How does an antibody cover an oily patch that is ringed with both positive and negative charge? This site on ClpS, the ATP-dependent Clp protease adapter protein from Rhizobium, poses that problem: its helices and loops display leucines and phenylalanines beside glutamates, aspartates and arginines. All structures and outcomes here are computed predictions, untested by experiment.

The target sequence is: MGSKDGALKPKTATKPRLKRPRLYKVILVNDDYTPREFVILVLRAVFRMSEETGYRVMMTAHKLGTCVVVVCARDIAETKASEATDLAKDAGFPLMFTTEPEE

The starting antibody Fv is: VH: DVQLVESGGGLVQPGGSRKLSCSASGFTIRTKFIHWVRQAPEKGLEWVAYIIPYGGETYYADTVKGRFTISRDDPKNTLFLQMTSLRSEDTAMYYCVRLDSRVGGGAFAFWGQGTTLTVSS VL: DIVMTQATSSVPVTPGESVSISCRSSKSLVHSNGQTFLYWFLQRPGQSPQLLIYRASNRASGVPDRFSGSGSGTAFTLTISRLEAEDVGVYYCMQWNFTGATFGAGTKLELK

The predicted pose of the binder on its target:
Amino acid sequence: MGSKDGALKPKTATKPRLKRPRLYKVILVNDDYTPREFVILVLRAVFRMSEETGYRVMMTAHKLGTCVVVVCARDIAETKASEATDLAKDAGFPLMFTTEPEE
Amino acid sequence: DVQLVESGGGLVQPGGSRKLSCSASGFTIRTKFIHWVRQAPEKGLEWVAYIIPYGGETYYADTVKGRFTISRDDPKNTLFLQMTSLRSEDTAMYYCVRLDSRVGGGAFAFWGQGTTLTVSS
Amino acid sequence: DIVMTQATSSVPVTPGESVSISCRSSKSLVHSNGQTFLYWFLQRPGQSPQLLIYRASNRASGVPDRFSGSGSGTAFTLTISRLEAEDVGVYYCMQWNFTGATFGAGTKLELK
């Protein structure tokens, strides 16, 4: 009985340590050829953004060259980046979304 | 090959309802811009509605807004147009239309054969 | 909605002549990237419409070079040089603004 506070601290869980799943960024890459209106449409279609949020993301990419759109599991990030890029290709635009690890 | 086949037309009374279908083959309908376009007898083309890829937001011409609903069944690879409160001026050949990525700029290059709706007493 | 106007409904034509078809829009069709989203279609009798011109001036694949599009902003022209008998039908202009599309009423070319 060494504790003056009298409280028992529960033992923390002892389950095996698991590697934390690596998260991936989906990144909108600015280009000067794709209409701004279409960039916002893609953000709404694939990433379910509001028009206002889509505008802010598009403008960030315009100003800074890129914008992180979402951070998620690798397979989801790659799928969404590919879907968004393919949607732009179908409309005849060079708009591109890429992925990279968060850390 | 890309193919679009419309069905479900026919004769309907004014004020009635009808659901048109567009079956797609050669591509995944969820991933493309798909539209309904209609043409009244001896008249021009009129854009009716479209559904955006993936998220499925819908857009309508003013002439049909509130009466028509576009939708998509992705497992069946099928587009629908649910029509209610039908009027004689809705009598038309109804086409489904896909953008063609190969021509650039999202042009309306893939057209079905159409299905005819007749709204008559 | 953007209104597309084709003022001429019918033009009698003779094979070999040059023909121009006009289209006007109620608003500029120039998008933020400087491109003009104006399209021309031909509907031959008994057929579905066929894309001829995309983005005001580009011929679609397989379209003969006798078809040309011009114009920008709100005024557009489709020109057919050395018209052939198979070019008869109804010509439509269309705009697409990513949230909807609008067709003109059409201009019919018919043999004299």

Binder residues carry HC for heavy chain or LC for light chain, and residues without a prefix belong to the target. Numbering runs sequentially along each chain and follows no antibody scheme.

At the start, HC F33 rests against F38, L41 and L87, while LC F37 and LC F98 cover P35 and F93. HC R30, HC K32 and HC E57 form salt bridges with E83, D90 and R44, respectively. Each variant is built from the working design, the best so far, and compared with it.

Is this binder improved by HC I to L at position 52 and HC S to A at position 101? The prediction says so, and both enter the working design. HC L52 keeps the isoleucine's contact with A45 and adds L41, perhaps because its branch sits farther from the backbone. HC A101 only grazes the target, as the serine does. Neither substitution is tested alone.

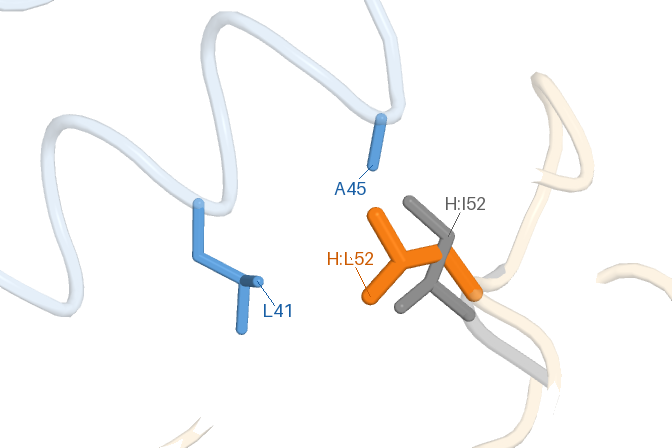
HC I to L at position 52 is shown beside L41 and A45, with the old side chain gray, the new one orange and target residues blue. Dashes in these pictures mark polar contacts in a single prediction; some don't hold up in repeat predictions, and the text doesn't count them.

If we make HC Y to H at position 54 and LC S to R at position 32, what happens to affinity? Predicted affinity falls sharply. The smaller HC H54 keeps V46 and E83 but loses L87. LC R32 gives up the serine's hydrogen bonds to E37 and the R36 backbone, and puts positive charge beside R36, probably repelling it. The HC R30 salt bridge also disappears.

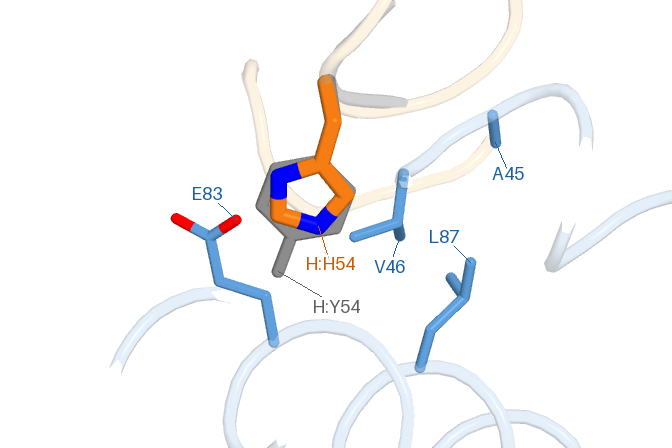
HC Y to H at position 54 is shown with V46, E83 and L87.

Does a variant with HC L to R at position 52, Y to L at 54, G to L at 55 and A to F at 101 bind more tightly than the working design? No, it is predicted to bind far less tightly. Its placement is too uncertain to read new contacts. Putting a charge where leucine meets L41 and A45 is one plausible cost.

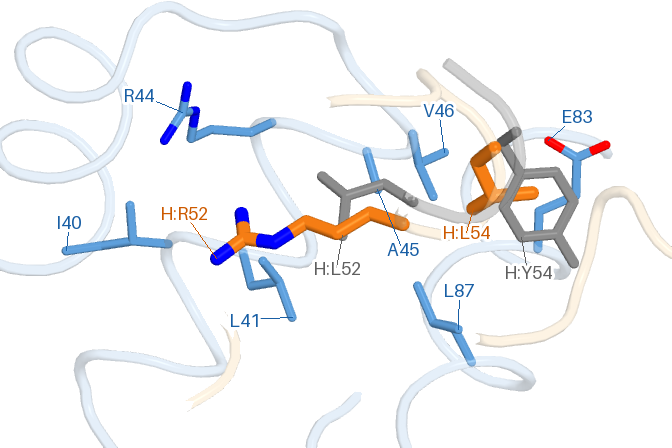
HC L to R at position 52 and Y to L at 54 are laid onto the earlier pose near L41, A45, V46 and L87.

Would HC F to Y at position 33 and LC R to G at position 55 be worth keeping? No, modelled binding declines steeply, and no reliable pose emerges. The added hydroxyl may sit poorly among nonpolar F38, L41 and L87, while glycine cannot reproduce the arginine's packing against F93 or its hydrogen bond to the A91 backbone.

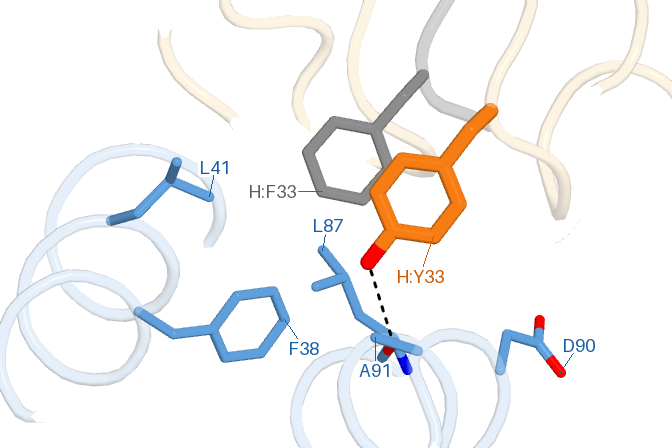
HC F to Y at position 33 is shown with F38, L41 and L87.

True or false: HC Y to H at position 54, on its own, changes how tightly the binder holds? False; predicted binding is roughly equal. Histidine trades V46 and L87 for contact with D86 and a hydrogen bond to D90. Other HC contacts shift from L41 and A45 toward D90 and A91, possibly compensating. The earlier paired loss therefore probably involves LC R32, alone or in combination.

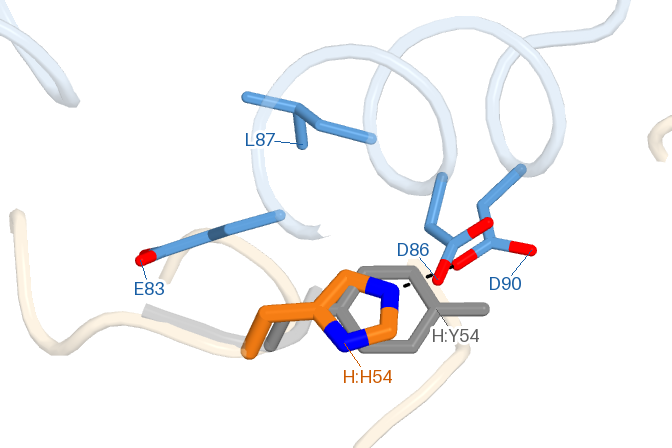
HC Y to H at position 54 is shown near E83, D86, L87 and D90, with the old binder laid onto the new pose.

Does LC S to D at position 32 improve binding, or is it a liability? Neither; it is predicted to be neutral. Aspartate gains a salt bridge with R36 but loses the serine's hydrogen bonds and sits near negatively charged E37. These effects may cancel, and the serine stays.

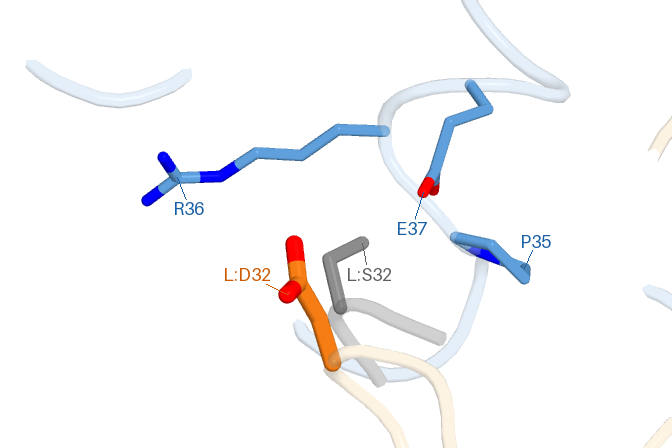
LC S to D at position 32 is shown with P35, R36 and E37.

Is this binder improved by HC L to Q at position 52 together with LC S to D at position 32? It appears not; computed binding worsens greatly. LC D32 again pairs with R36, but HC Q52 keeps only L41, losing A45, and HC Y59 loses its hydrogen bond to R44. Since the aspartate alone is neutral, suspicion falls on placing polar glutamine against a nonpolar patch.

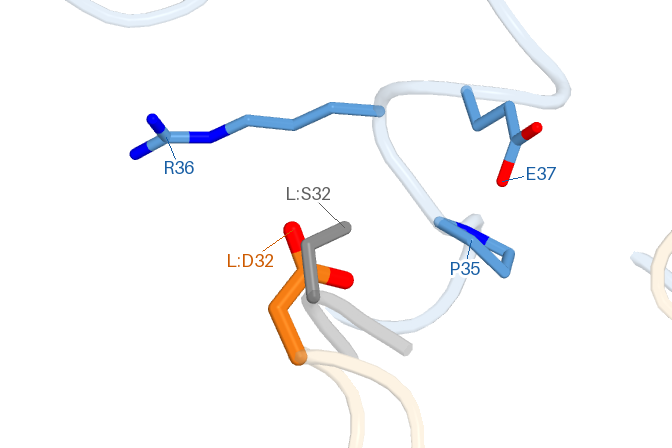
LC S to D at position 32 is shown in this paired variant near R36 and E37.

If we make HC R to E at position 30, G to W at 55 and R to I at 102, plus LC F to L at position 98, how does affinity respond? It is predicted to fall a long way. Without a dependable pose, the cause is uncertain. HC E30 would face its former salt-bridge partner E83 with a like charge, and LC L98 may cover P35, E37 and F38 less fully than the ring.

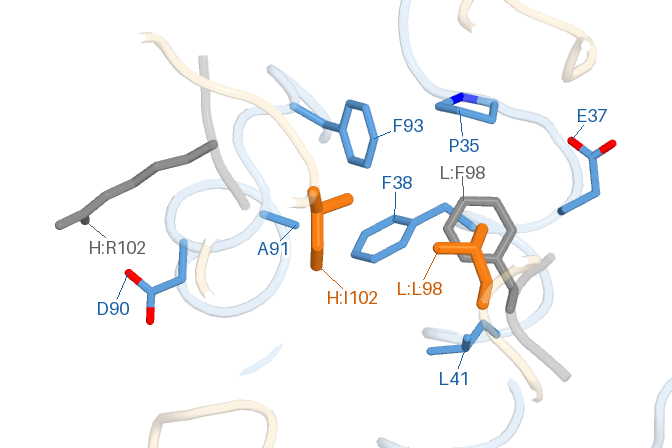
LC F to L at position 98 and HC R to I at position 102 are shown with P35, E37, F38 and D90.

Does a variant with LC S to R at position 32, Q to M at 35, R to L at 55 and F to M at 98 bind more tightly? No, far less tightly in the prediction. LC M35 gains packing against Y33 and F93, but LC M98 loses P35 and LC L55 lets go of A91 and F93. LC R32 again brings like charge to R36. These possible costs cannot be separated.

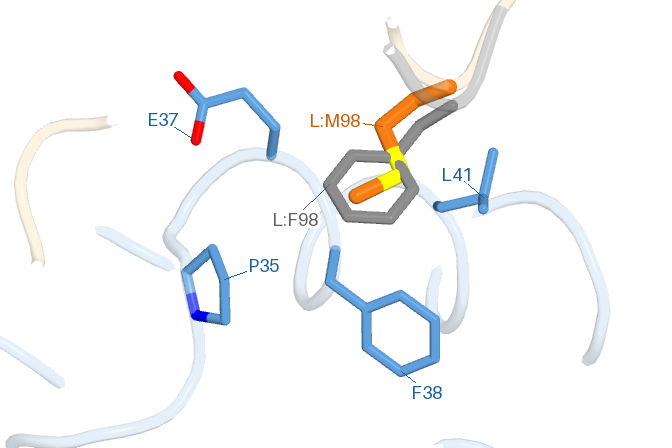
LC F to M at position 98 is shown with P35, E37, F38 and L41.

Would HC T to L at position 31 and Y to V at 59, with LC N to K at position 33 and F to Y at 37, be worth keeping? No, predicted binding declines. HC V59 lacks the hydroxyl that bonds to R44, a likely cost. LC K33 leaves P35 and bonds to the backbone of D31 and T34 instead of Y33. HC L31 remains peripheral, and LC Y37 preserves the ring's contacts.

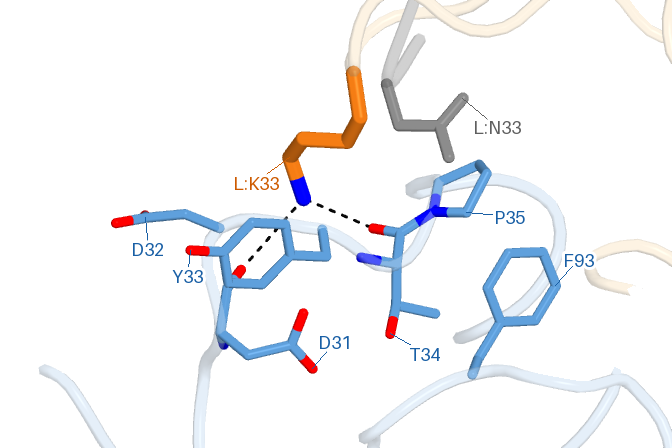
LC N to K at position 33 is shown with D31, Y33, T34 and P35.

True or false: HC G to Y at position 55 changes how tightly the binder holds? True; it is predicted to bind more tightly and becomes the working design. The backbone hydrogen bond to A45 survives, while the new ring lies against V46, F47 and R48 and the tyrosine hydrogen bonds to K80. It apparently reaches surface that glycine leaves uncovered.

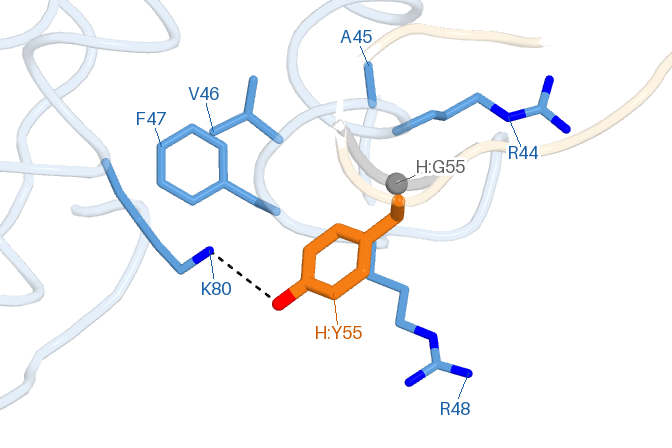
HC G to Y at position 55 is shown with A45, V46, F47, R48 and K80.

Do HC Y to H at position 54, Y to E at 55 and E to D at 57, with LC T to G at position 99, improve binding, or are they a liability? They are a predicted liability. HC E55 gains a salt bridge with R48 but loses V46, F47 and K80, perhaps a poor exchange. HC H54 and HC D57 keep their partners, and LC position 99 stays unengaged. Polar links to E83, E37 and A91 vanish elsewhere.

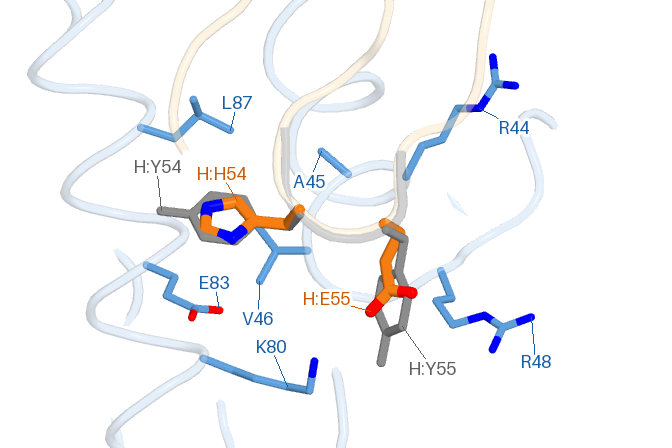
HC Y to H at position 54 and Y to E at 55 are shown with V46, R48, K80 and E83.

Is this binder improved by HC P to M at position 53? It appears not; modelled binding worsens. Proline nestles against L87, which methionine hardly reaches. The hydrogen bonds from HC Y55 to A45 and LC R55 to A91 also go, although HC F33 gains contacts with D90 and A91. Proline's rigidity may help shape this loop.

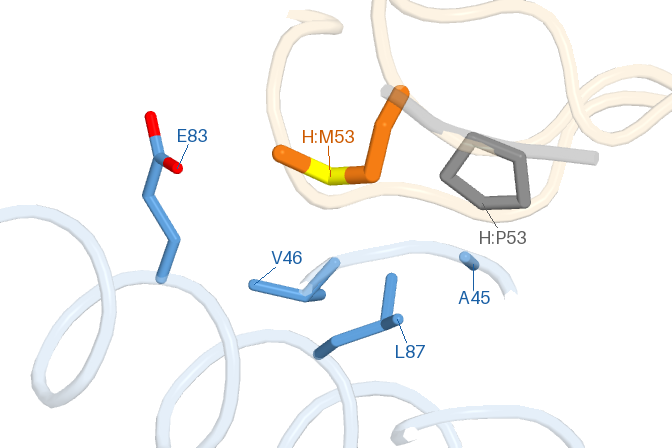
HC P to M at position 53 is shown with A45, V46 and L87.

If we make HC R to H at position 98 and LC F to M at position 98, what happens to affinity? Predicted affinity is about the same, and neither is adopted. The HC position makes no lasting target contact with either residue. LC M98 touches E37, F38 and L41 just as phenylalanine does, suggesting that a flexible nonpolar chain can serve here.

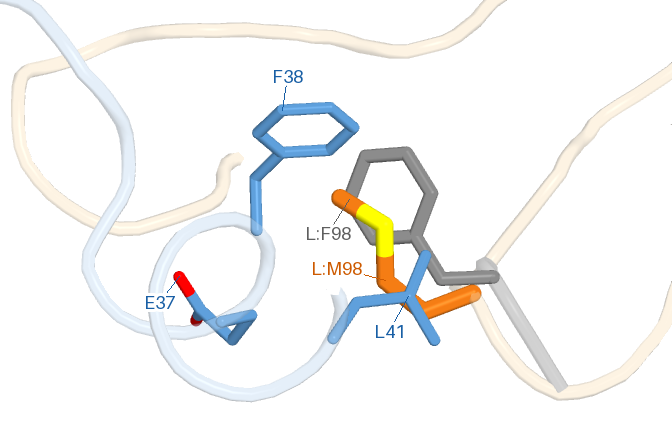
LC F to M at position 98 is shown with E37, F38 and L41.

Does a variant with HC L to E at position 99 and R to V at 102, plus LC H to Y at position 31 and T to K at 99, bind more tightly? Yes, according to the prediction, and all four are kept. HC V102 forms a backbone hydrogen bond with D90, which arginine only brushes. LC Y31 turns a glancing contact with E37 into packing, and LC K99 reaches a new salt-bridge partner, E51. HC E99 makes no steady contact, leaving its role unexplained. The gain belongs to the group.

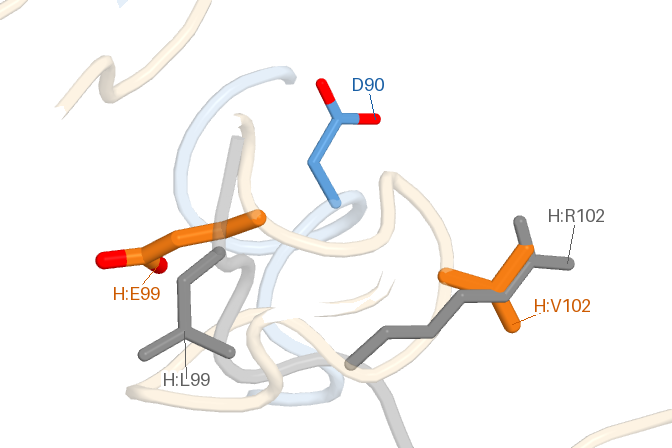
HC R to V at position 102 and L to E at 99 are shown with D90, with the old binder laid onto the new pose.

That variant is the best overall, with a confidently modelled interface and far better predicted binding than the start. Its sequence is: VH: DVQLVESGGGLVQPGGSRKLSCSASGFTIRTKFIHWVRQAPEKGLEWVAYILPYYGETYYADTVKGRFTISRDDPKNTLFLQMTSLRSEDTAMYYCVREDAVVGGGAFAFWGQGTTLTVSS VL: DIVMTQATSSVPVTPGESVSISCRSSKSLVYSNGQTFLYWFLQRPGQSPQLLIYRASNRASGVPDRFSGSGSGTAFTLTISRLEAEDVGVYYCMQWNFKGATFGAGTKLELK

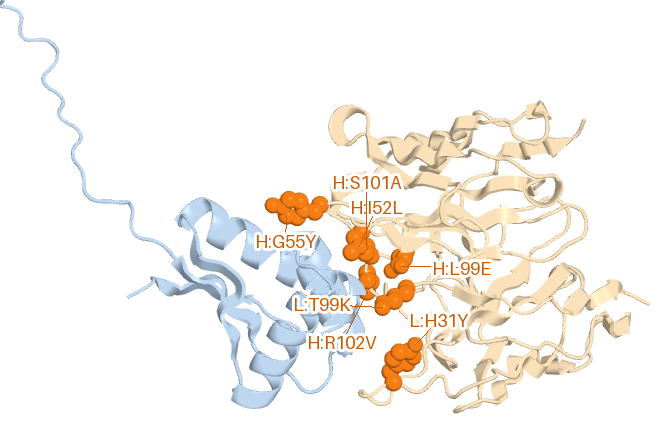
The whole final complex shows the target in pale blue and the binder in pale orange, with side chains that differ from the start as orange spheres.

The predictions favor a largely nonpolar HC loop over the target's helices: leucine at 52 against L41 and A45, proline at 53 against L87, and tyrosines at 54 and 55 spanning V46 to R48, though histidine is tolerated at 54 in one setting. HC F33, LC F37 and LC F98 cover F38, P35 and F93, with methionine apparently acceptable at LC 98.

Around this core they favor matched charges, with HC R30 facing E83, HC K32 facing D90, HC E57 facing R44 and LC K99 facing E51. Hydrogen bonds from HC Y59, LC N33, LC R55 and the HC V102 backbone complete the rim, alongside LC Y31 packing against E37. They disfavor methionine in place of HC P53 and, less certainly because these substitutions come in groups, polar or charged residues at HC 52, positive charge at LC 32 beside R36, and removal of LC R55.